# Changing an antibody interface against an EthD domain-containing protein

The target was an EthD domain-containing protein from Helotiales: MAPTTVTFLYPVVPVTSKPFNFEYYLATHMPWVQKSWSKFGLQKWEVMKLDPVGGYTTELIMHWESLEAFRKALEEDSVDIMADIPNFSTVSPVQIWGDVVGGN

The starting antibody Fv, numbered sequentially along each chain, was: VH: QVQLVQSGAEVKKPGASVKVSCKASGYTTTIPAIHWVRQAPGQGLEWMGRIIVLFGITKYAPRLQDRVTMTRDTSTSTVYMELSSLRSEDTAVYYCASVLGDTMYWGQGTTVTVSS VL: DVVMTQSPLSLPVTLGQPASISCKSSQSLPESDSYNGLNWFQQRPGQSPRRLIYQVSNRSPGVPDRFSGSGSGTDFTLKISRVEAEDVGVYYCLQRLKSLYLFGQGTRLEIK

A model of the two together, with the target as the first chain:
Amino acid sequence: MAPTTVTFLYPVVPVTSKPFNFEYYLATHMPWVQKSWSKFGLQKWEVMKLDPVGGYTTELIMHWESLEAFRKALEEDSVDIMADIPNFSTVSPVQIWGDVVGGN
Amino acid sequence: QVQLVQSGAEVKKPGASVKVSCKASGYTTTIPAIHWVRQAPGQGLEWMGRIIVLFGITKYAPRLQDRVTMTRDTSTSTVYMELSSLRSEDTAVYYCASVLGDTMYWGQGTTVTVSS
Amino acid sequence: DVVMTQSPLSLPVTLGQPASISCKSSQSLPESDSYNGLNWFQQRPGQSPRRLIYQVSNRSPGVPDRFSGSGSGTDFTLKISRVEAEDVGVYYCLQRLKSLYLFGQGTRLEIK
């Protein structure tokens, strides 16, 4: 099975909305995700503060053993993790993913 | 404010199927999952399953998994629950429900009556 | 198979008096995540259910502080410190087992 990268991109929000809460995300949410999803094949994750010119403020990149591994994690242990989004974001992320077809 | 609005009451014959919709509105983040719970007259609550809305990934109660299908239409913010091969014991009120943050939201319920 | 068992199934209570409802699982449920835990729901006559308590002891928004939850392992309790007329209804526990959800059979609370 090909390694898979799954990326969540959080859009720029209006100035009247709360900004993305990096402190909560890195201290609470992502350690929870790591604990819950490592056993399904989450290998590495990175969180980036983005230049907003591209329309997004925050990126999560996850490296998975395979797409099937990610889908199993969603099936078995994702409902409460996903319900946590309002604690760090006022908008839902855009999701993109694909098999790694090259690299070093 | 978040609302879950369900489709109207249904009357069906044994052996038919029913498809109940649940439309979410009034939210700023995607509803992460929709659960379906039913209640037969005078009976308790029974969890039927749930769908992870963003990915369309489902989990069903083992007793129902051969007859229940849950789908979503992200363009209309609507999920559907379809129950096939209906029997009289499927007569119930069907609820959709979701958790967002520390709050749980329930649809108003959809009465499905199965009678010959 | 894991079964959630409530007791009593019927609970007549005098206004202003305390009430206590028990929920027991047939197996010790896990440990797998800090947010797993027993939930309590109230269904008033003719209404949709509403969640009272999540993760054993946390009150949902708008739930009066006369409702409290406690327990661990296989034994969980919902308490109402002083029953009011609007508390009439059926109470359910709900436990998550991995990706499945299991309701107790319900406890009908009535004013006697």

All structures and outcomes here were computed, and none was tested experimentally.

## 1. Light-chain Y35K/R96K

Light-chain Y35 lay against target W32, while light-chain R96 formed salt bridges with target D77 and D80 and a hydrogen bond to the E76 backbone. Predicted binding was essentially unaffected by Y35K/R96K, and the baseline stood.

K35 found no steady partner, K96 only grazed the aspartates, and heavy-chain T28 lost its hydrogen bond to target T90. The contacts do not explain why these losses cost so little.

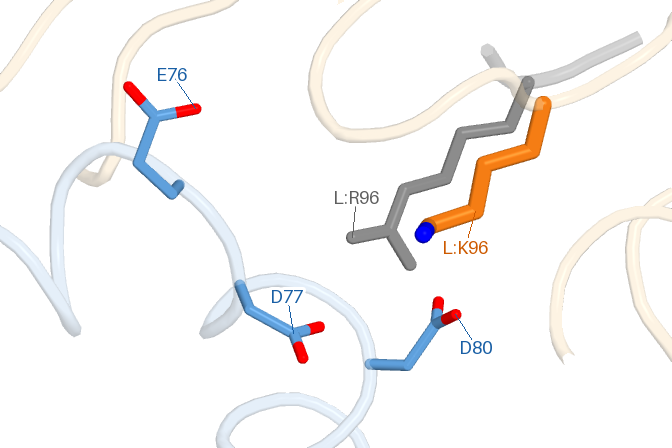
Light-chain R96K with target E76, D77 and D80, showing the old side chain in gray, the new in orange and target residues in blue. Only one of the repeated predictions is pictured each time, with dashes for its possible hydrogen bonds; the text counts only contacts that most of the models share.

## 2. Heavy-chain T29F/R50L

Heavy-chain T29 rested on target T90 and V91; heavy-chain R50 touched target V79 and hydrogen-bonded to the E75 backbone. With T29F/R50L, modelled binding appeared about the same, and neither change was kept.

F29 reached additionally to target P86 and S92. L50 retained V79 but could not donate the hydrogen bond, and heavy-chain T30 lost one to target S92. Gains and losses may have cancelled.

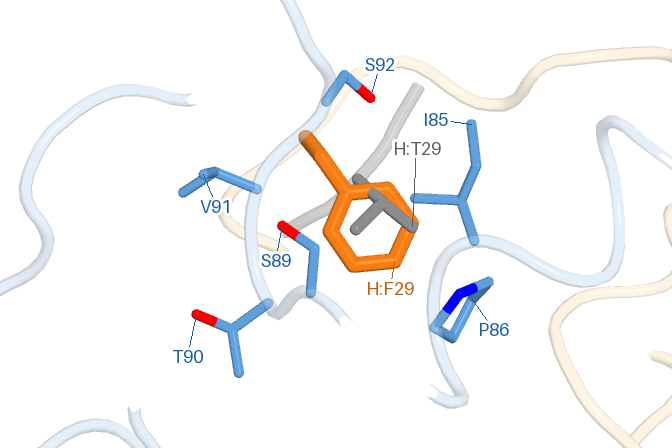
Heavy-chain T29F with target I85, P86 and S89 through S92.

## 3. Light-chain S99R

Light-chain S99, in CDR-L3, sat against target E76. Relative to the baseline, S99R gave a roughly equivalent predicted binder and was set aside.

The arginine touched E76 without forming a salt bridge, and heavy-chain K59 lost its own bridge to that glutamate. A complementary charge nearby did not guarantee an ion pair.

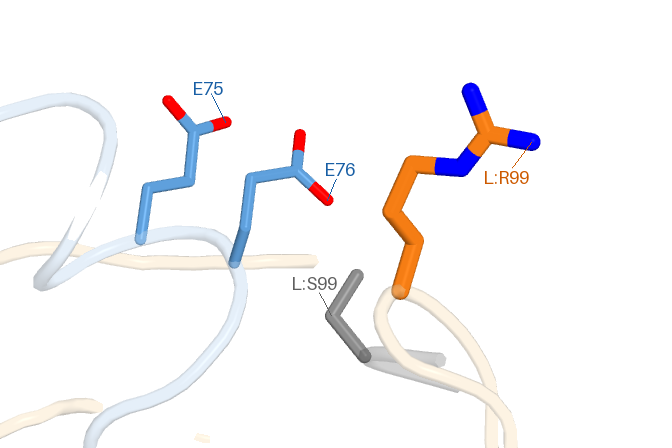
Light-chain S99R with target E75 and E76.

## 4. Heavy-chain R50N

Heavy-chain R50, in CDR-H2, spanned target V79 and the E75 backbone. Given R50N, expected binding was about unaltered, so arginine stayed.

The shorter asparagine lost the hydrogen bond and scarcely reached V79. Together with the leucine variant, this suggested that R50 contributed little.

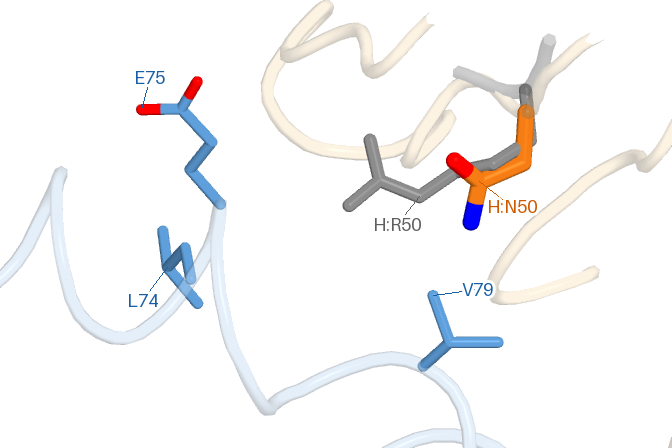
Heavy-chain R50N with target L74, E75 and V79.

## 5. Light-chain S99G

This change removed the light-chain serine side chain that lay against target E76. Predicted binding was enhanced by S99G, which became the baseline.

G99 made a backbone-to-backbone hydrogen bond with E76. Glycine's small size and conformational freedom probably allowed an approach that serine and arginine had not. The gain came although heavy-chain R50 and I52 left target V79 and heavy-chain K59 lost its E76 salt bridge.

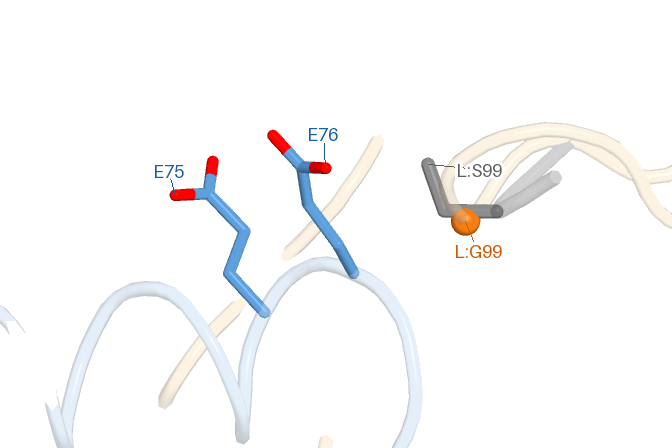
Light-chain S99G with target E75 and E76.

## 6. Light-chain E31D

Light-chain E31, in CDR-L1, had no steady target contact. In the presence of E31D, computed binding appeared unaffected, and the baseline was retained.

Aspartate found no partner either, as might be expected from shortening a side chain that was already unengaged.

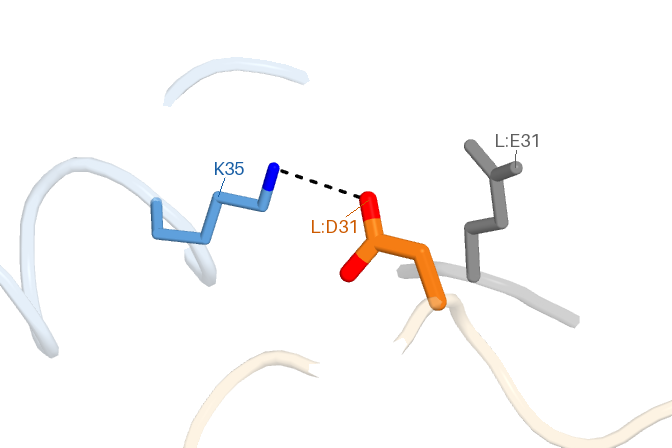
Light-chain E31D with target K35.

## 7. Heavy-chain T30V/I52E

Heavy-chain T30 hydrogen-bonded to target S92 through both backbone and side chain, and heavy-chain I52 leaned on target L74. Against the baseline, T30V/I52E made a poorer predicted binder and was dropped.

V30 kept the backbone bond but lacked the hydroxyl for the other. E52 left L74 and only brushed target S78 and M82, placing a charge beside a largely nonpolar patch. Either change could have been responsible.

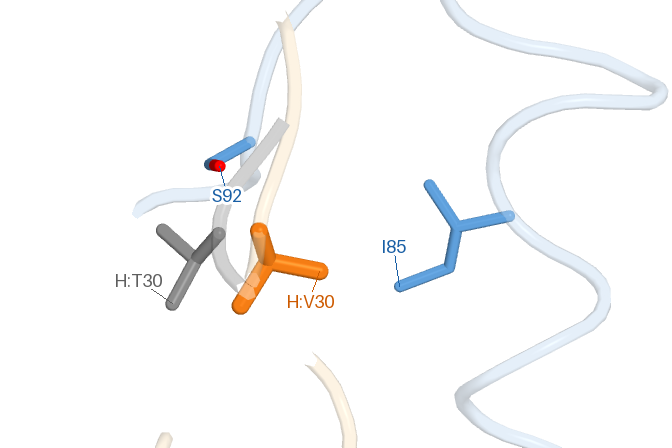
Heavy-chain T30V with target I85 and S92.

## 8. Heavy-chain L100D

Heavy-chain L100, in CDR-H3, covered target P86. Given L100D, expected binding was diminished, and leucine remained.

Aspartate made only glancing contact with the proline, whose nonpolar ring offers nothing to a carboxylate. Losing that hydrophobic cover was the likely cost, and new contacts from heavy-chain T28 and T29 did not repay it.

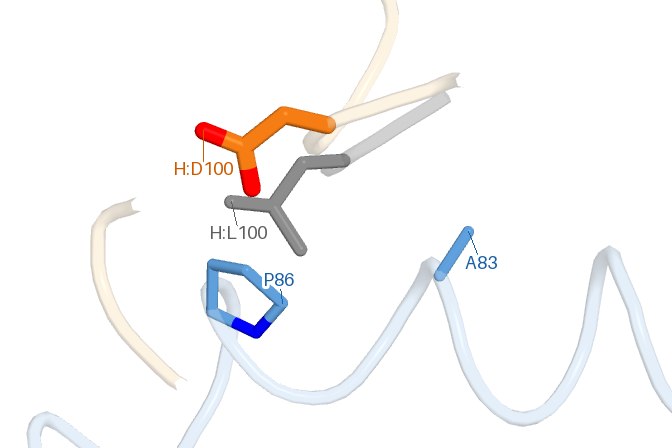
Heavy-chain L100D with target A83 and P86.

## 9. Heavy-chain P32Y/L100Y

Heavy-chain P32 touched target M82 and A83, and heavy-chain L100 lay over target P86. The pair P32Y/L100Y enhanced predicted binding and was carried forward.

Y32 settled on M82, and Y100 kept P86 covered; aromatic rings generally pair well with methionine and proline. Heavy-chain D102 gained a hydrogen bond to target N87, though it also approached the like-charged D84. Light-chain Y35 shifted from target W32 to K35, and heavy-chain L54 left target Q95. Neither tyrosine could be credited separately.

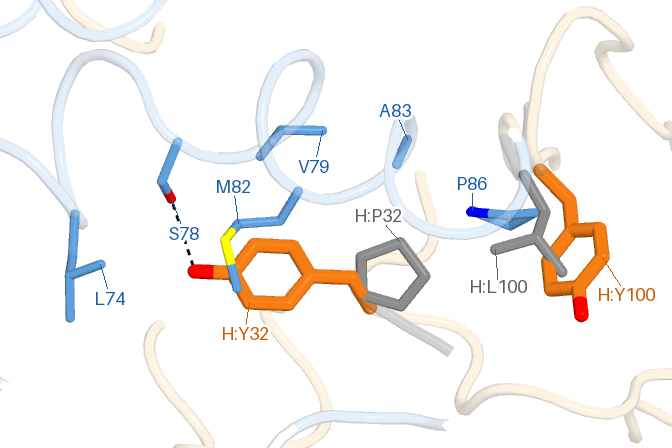
Heavy-chain P32Y/L100Y with target L74, S78, V79, M82, A83 and P86.

## 10. Heavy-chain V99P with light-chain K98G

Heavy-chain V99 contacted target A83, while light-chain K98 only skimmed target E76. With V99P/K98G, modelled binding appeared enhanced, and both changes entered the baseline.

P99 touched target V79 as well as A83, while G98 remained marginal. Light-chain R96 gained a hydrogen bond to the target E76 backbone and contact with D77, and heavy-chain T29 reached target I85. Proline may have stiffened CDR-H3 against the helix, or glycine may have let CDR-L3 settle; the variant did not distinguish these.

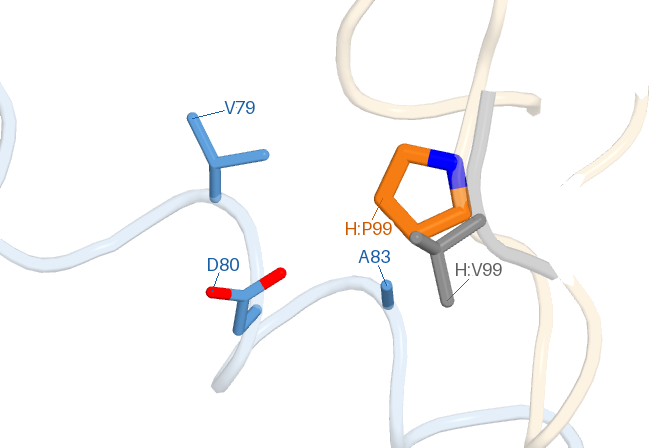
Heavy-chain V99P with target V79, D80 and A83.

## 11. Heavy-chain Y32H with light-chain G98R

In the baseline, heavy-chain Y32 now hydrogen-bonded to target S78 and lay across S78, V79 and M82. Light-chain G98 hardly met target E76. Y32H/G98R made the antibody a poorer predicted binder and was not kept.

H32 preserved the S78 bond and M82 contact but lost V79, and R98 gained no salt bridge. The smaller ring, the restored bulk in CDR-L3, or both could account for the decline.

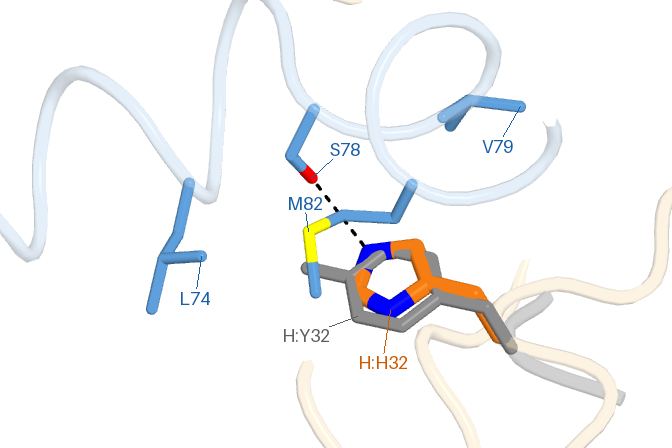
Heavy-chain Y32H with target L74, S78, V79 and M82.

## 12. Light-chain E31D

By this point light-chain E31 just reached target K39. Given E31D on this baseline, expected binding was essentially unaltered, so glutamate stayed.

The shorter side chain lost that faint contact, which apparently had been worth little.

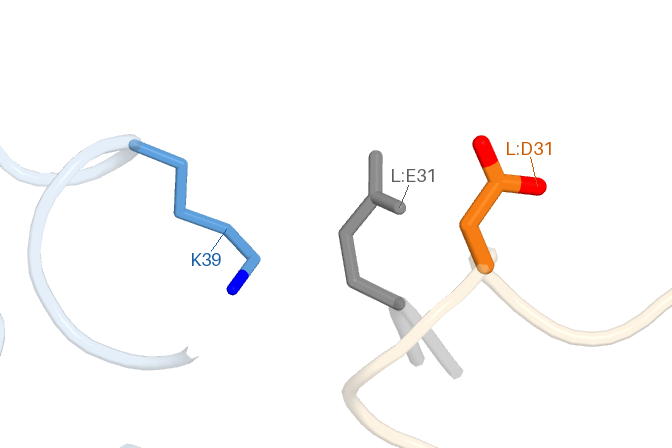
Light-chain E31D with target K39.

## 13. Heavy-chain I52L with light-chain Y35R

Heavy-chain I52 only grazed target L74 and S78, and light-chain Y35 was back against target W32. Predicted binding was largely unaffected by I52L/Y35R, leaving the baseline in place.

R35 maintained the tryptophan contact, and L52 fitted against target L74, S78 and V79. Heavy-chain Y32 gained target I85 and P86, but heavy-chain T29 lost I85, T90 and V91. Packing seemed to have been redistributed without net benefit.

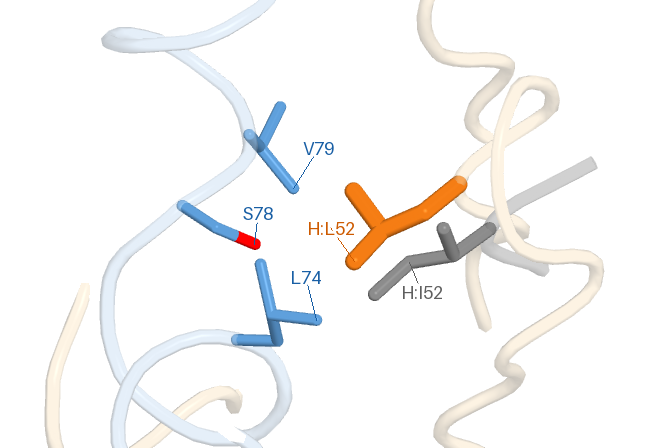
Heavy-chain I52L with target L74, S78 and V79.

## 14. Light-chain G99D

Light-chain G99 held the backbone hydrogen bond to target E76. In the presence of G99D, computed binding appeared greatly diminished, and glycine was retained.

The bond disappeared and the new carboxylate sat close to E76. Heavy-chain F55 also lost target W97, and heavy-chain P99 lost target V79. Charge repulsion, added to the loss of glycine's close fit, probably outweighed a new salt bridge between light-chain E31 and target K35.

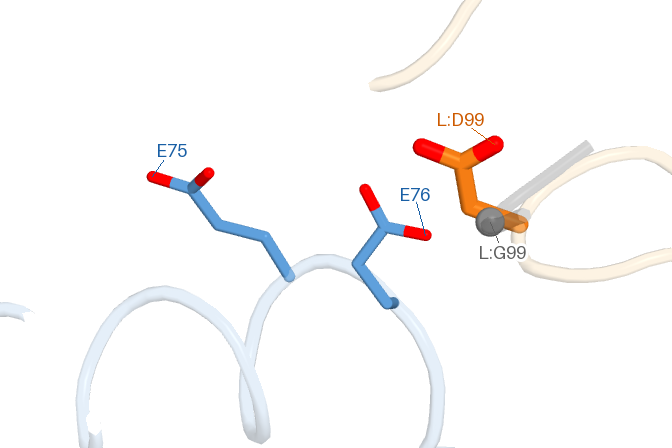
Light-chain G99D with target E75 and E76.

## 15. Heavy-chain I31L/I52L

Heavy-chain I31 had no steady partner, and heavy-chain I52 lightly touched target L74 and S78. Relative to the baseline, I31L/I52L gave a comparable predicted binder and was not adopted.

L31 stayed unengaged, while L52 again met target L74, S78 and V79. The same exchange of contacts between heavy-chain T29 and Y32 recurred, pointing to the shared I52L as its cause.

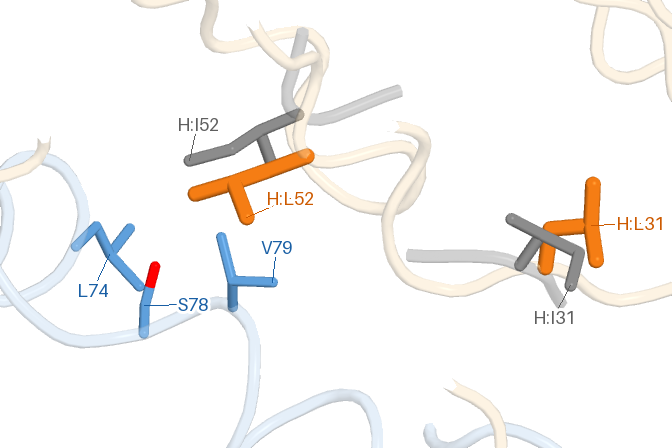
Heavy-chain I31L/I52L with target L74, S78 and V79.

## What the target wants from a binder

The best design came from variant 10 and combined heavy-chain P32Y/V99P/L100Y with light-chain K98G/S99G. It was predicted to bind far better than the start, with a confidently modelled interface.

Its sequence was: VH: QVQLVQSGAEVKKPGASVKVSCKASGYTTTIYAIHWVRQAPGQGLEWMGRIIVLFGITKYAPRLQDRVTMTRDTSTSTVYMELSSLRSEDTAVYYCASPYGDTMYWGQGTTVTVSS VL: DVVMTQSPLSLPVTLGQPASISCKSSQSLPESDSYNGLNWFQQRPGQSPRRLIYQVSNRSPGVPDRFSGSGSGTDFTLKISRVEAEDVGVYYCLQRLGGLYLFGQGTRLEIK

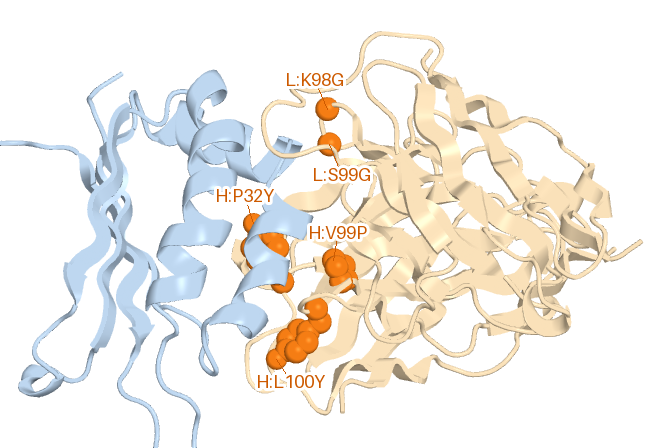
The final complex, with the target in pale blue, the binder in pale orange and side chains differing from the start as orange spheres.

The predictions favored nonpolar cover over the target's helical surface: heavy-chain Y32 across S78, V79 and M82, heavy-chain P99 on V79 and A83, and heavy-chain Y100 on P86. All three arrived in paired changes, so their individual shares remained uncertain. Aromatic contacts flanked this patch, from heavy-chain F55 to target L74 and W97 and from light-chain Y35 to target W32, although the latter seemed replaceable.

The polar anchors were heavy-chain T30 to target S92, heavy-chain G101 to the target A83 backbone, and light-chain R96 to target E76 and D77. The clearest preference was for glycine at light-chain 99, bonding backbone to backbone with target E76.

Above all, the predictions argued against an acidic side chain at that position. They also disfavored aspartate at heavy-chain 100 and, less certainly, glutamate at heavy-chain 52. Adding arginine beside target E76 brought no predicted gain, so close backbone fit appeared more useful there than extra positive charge.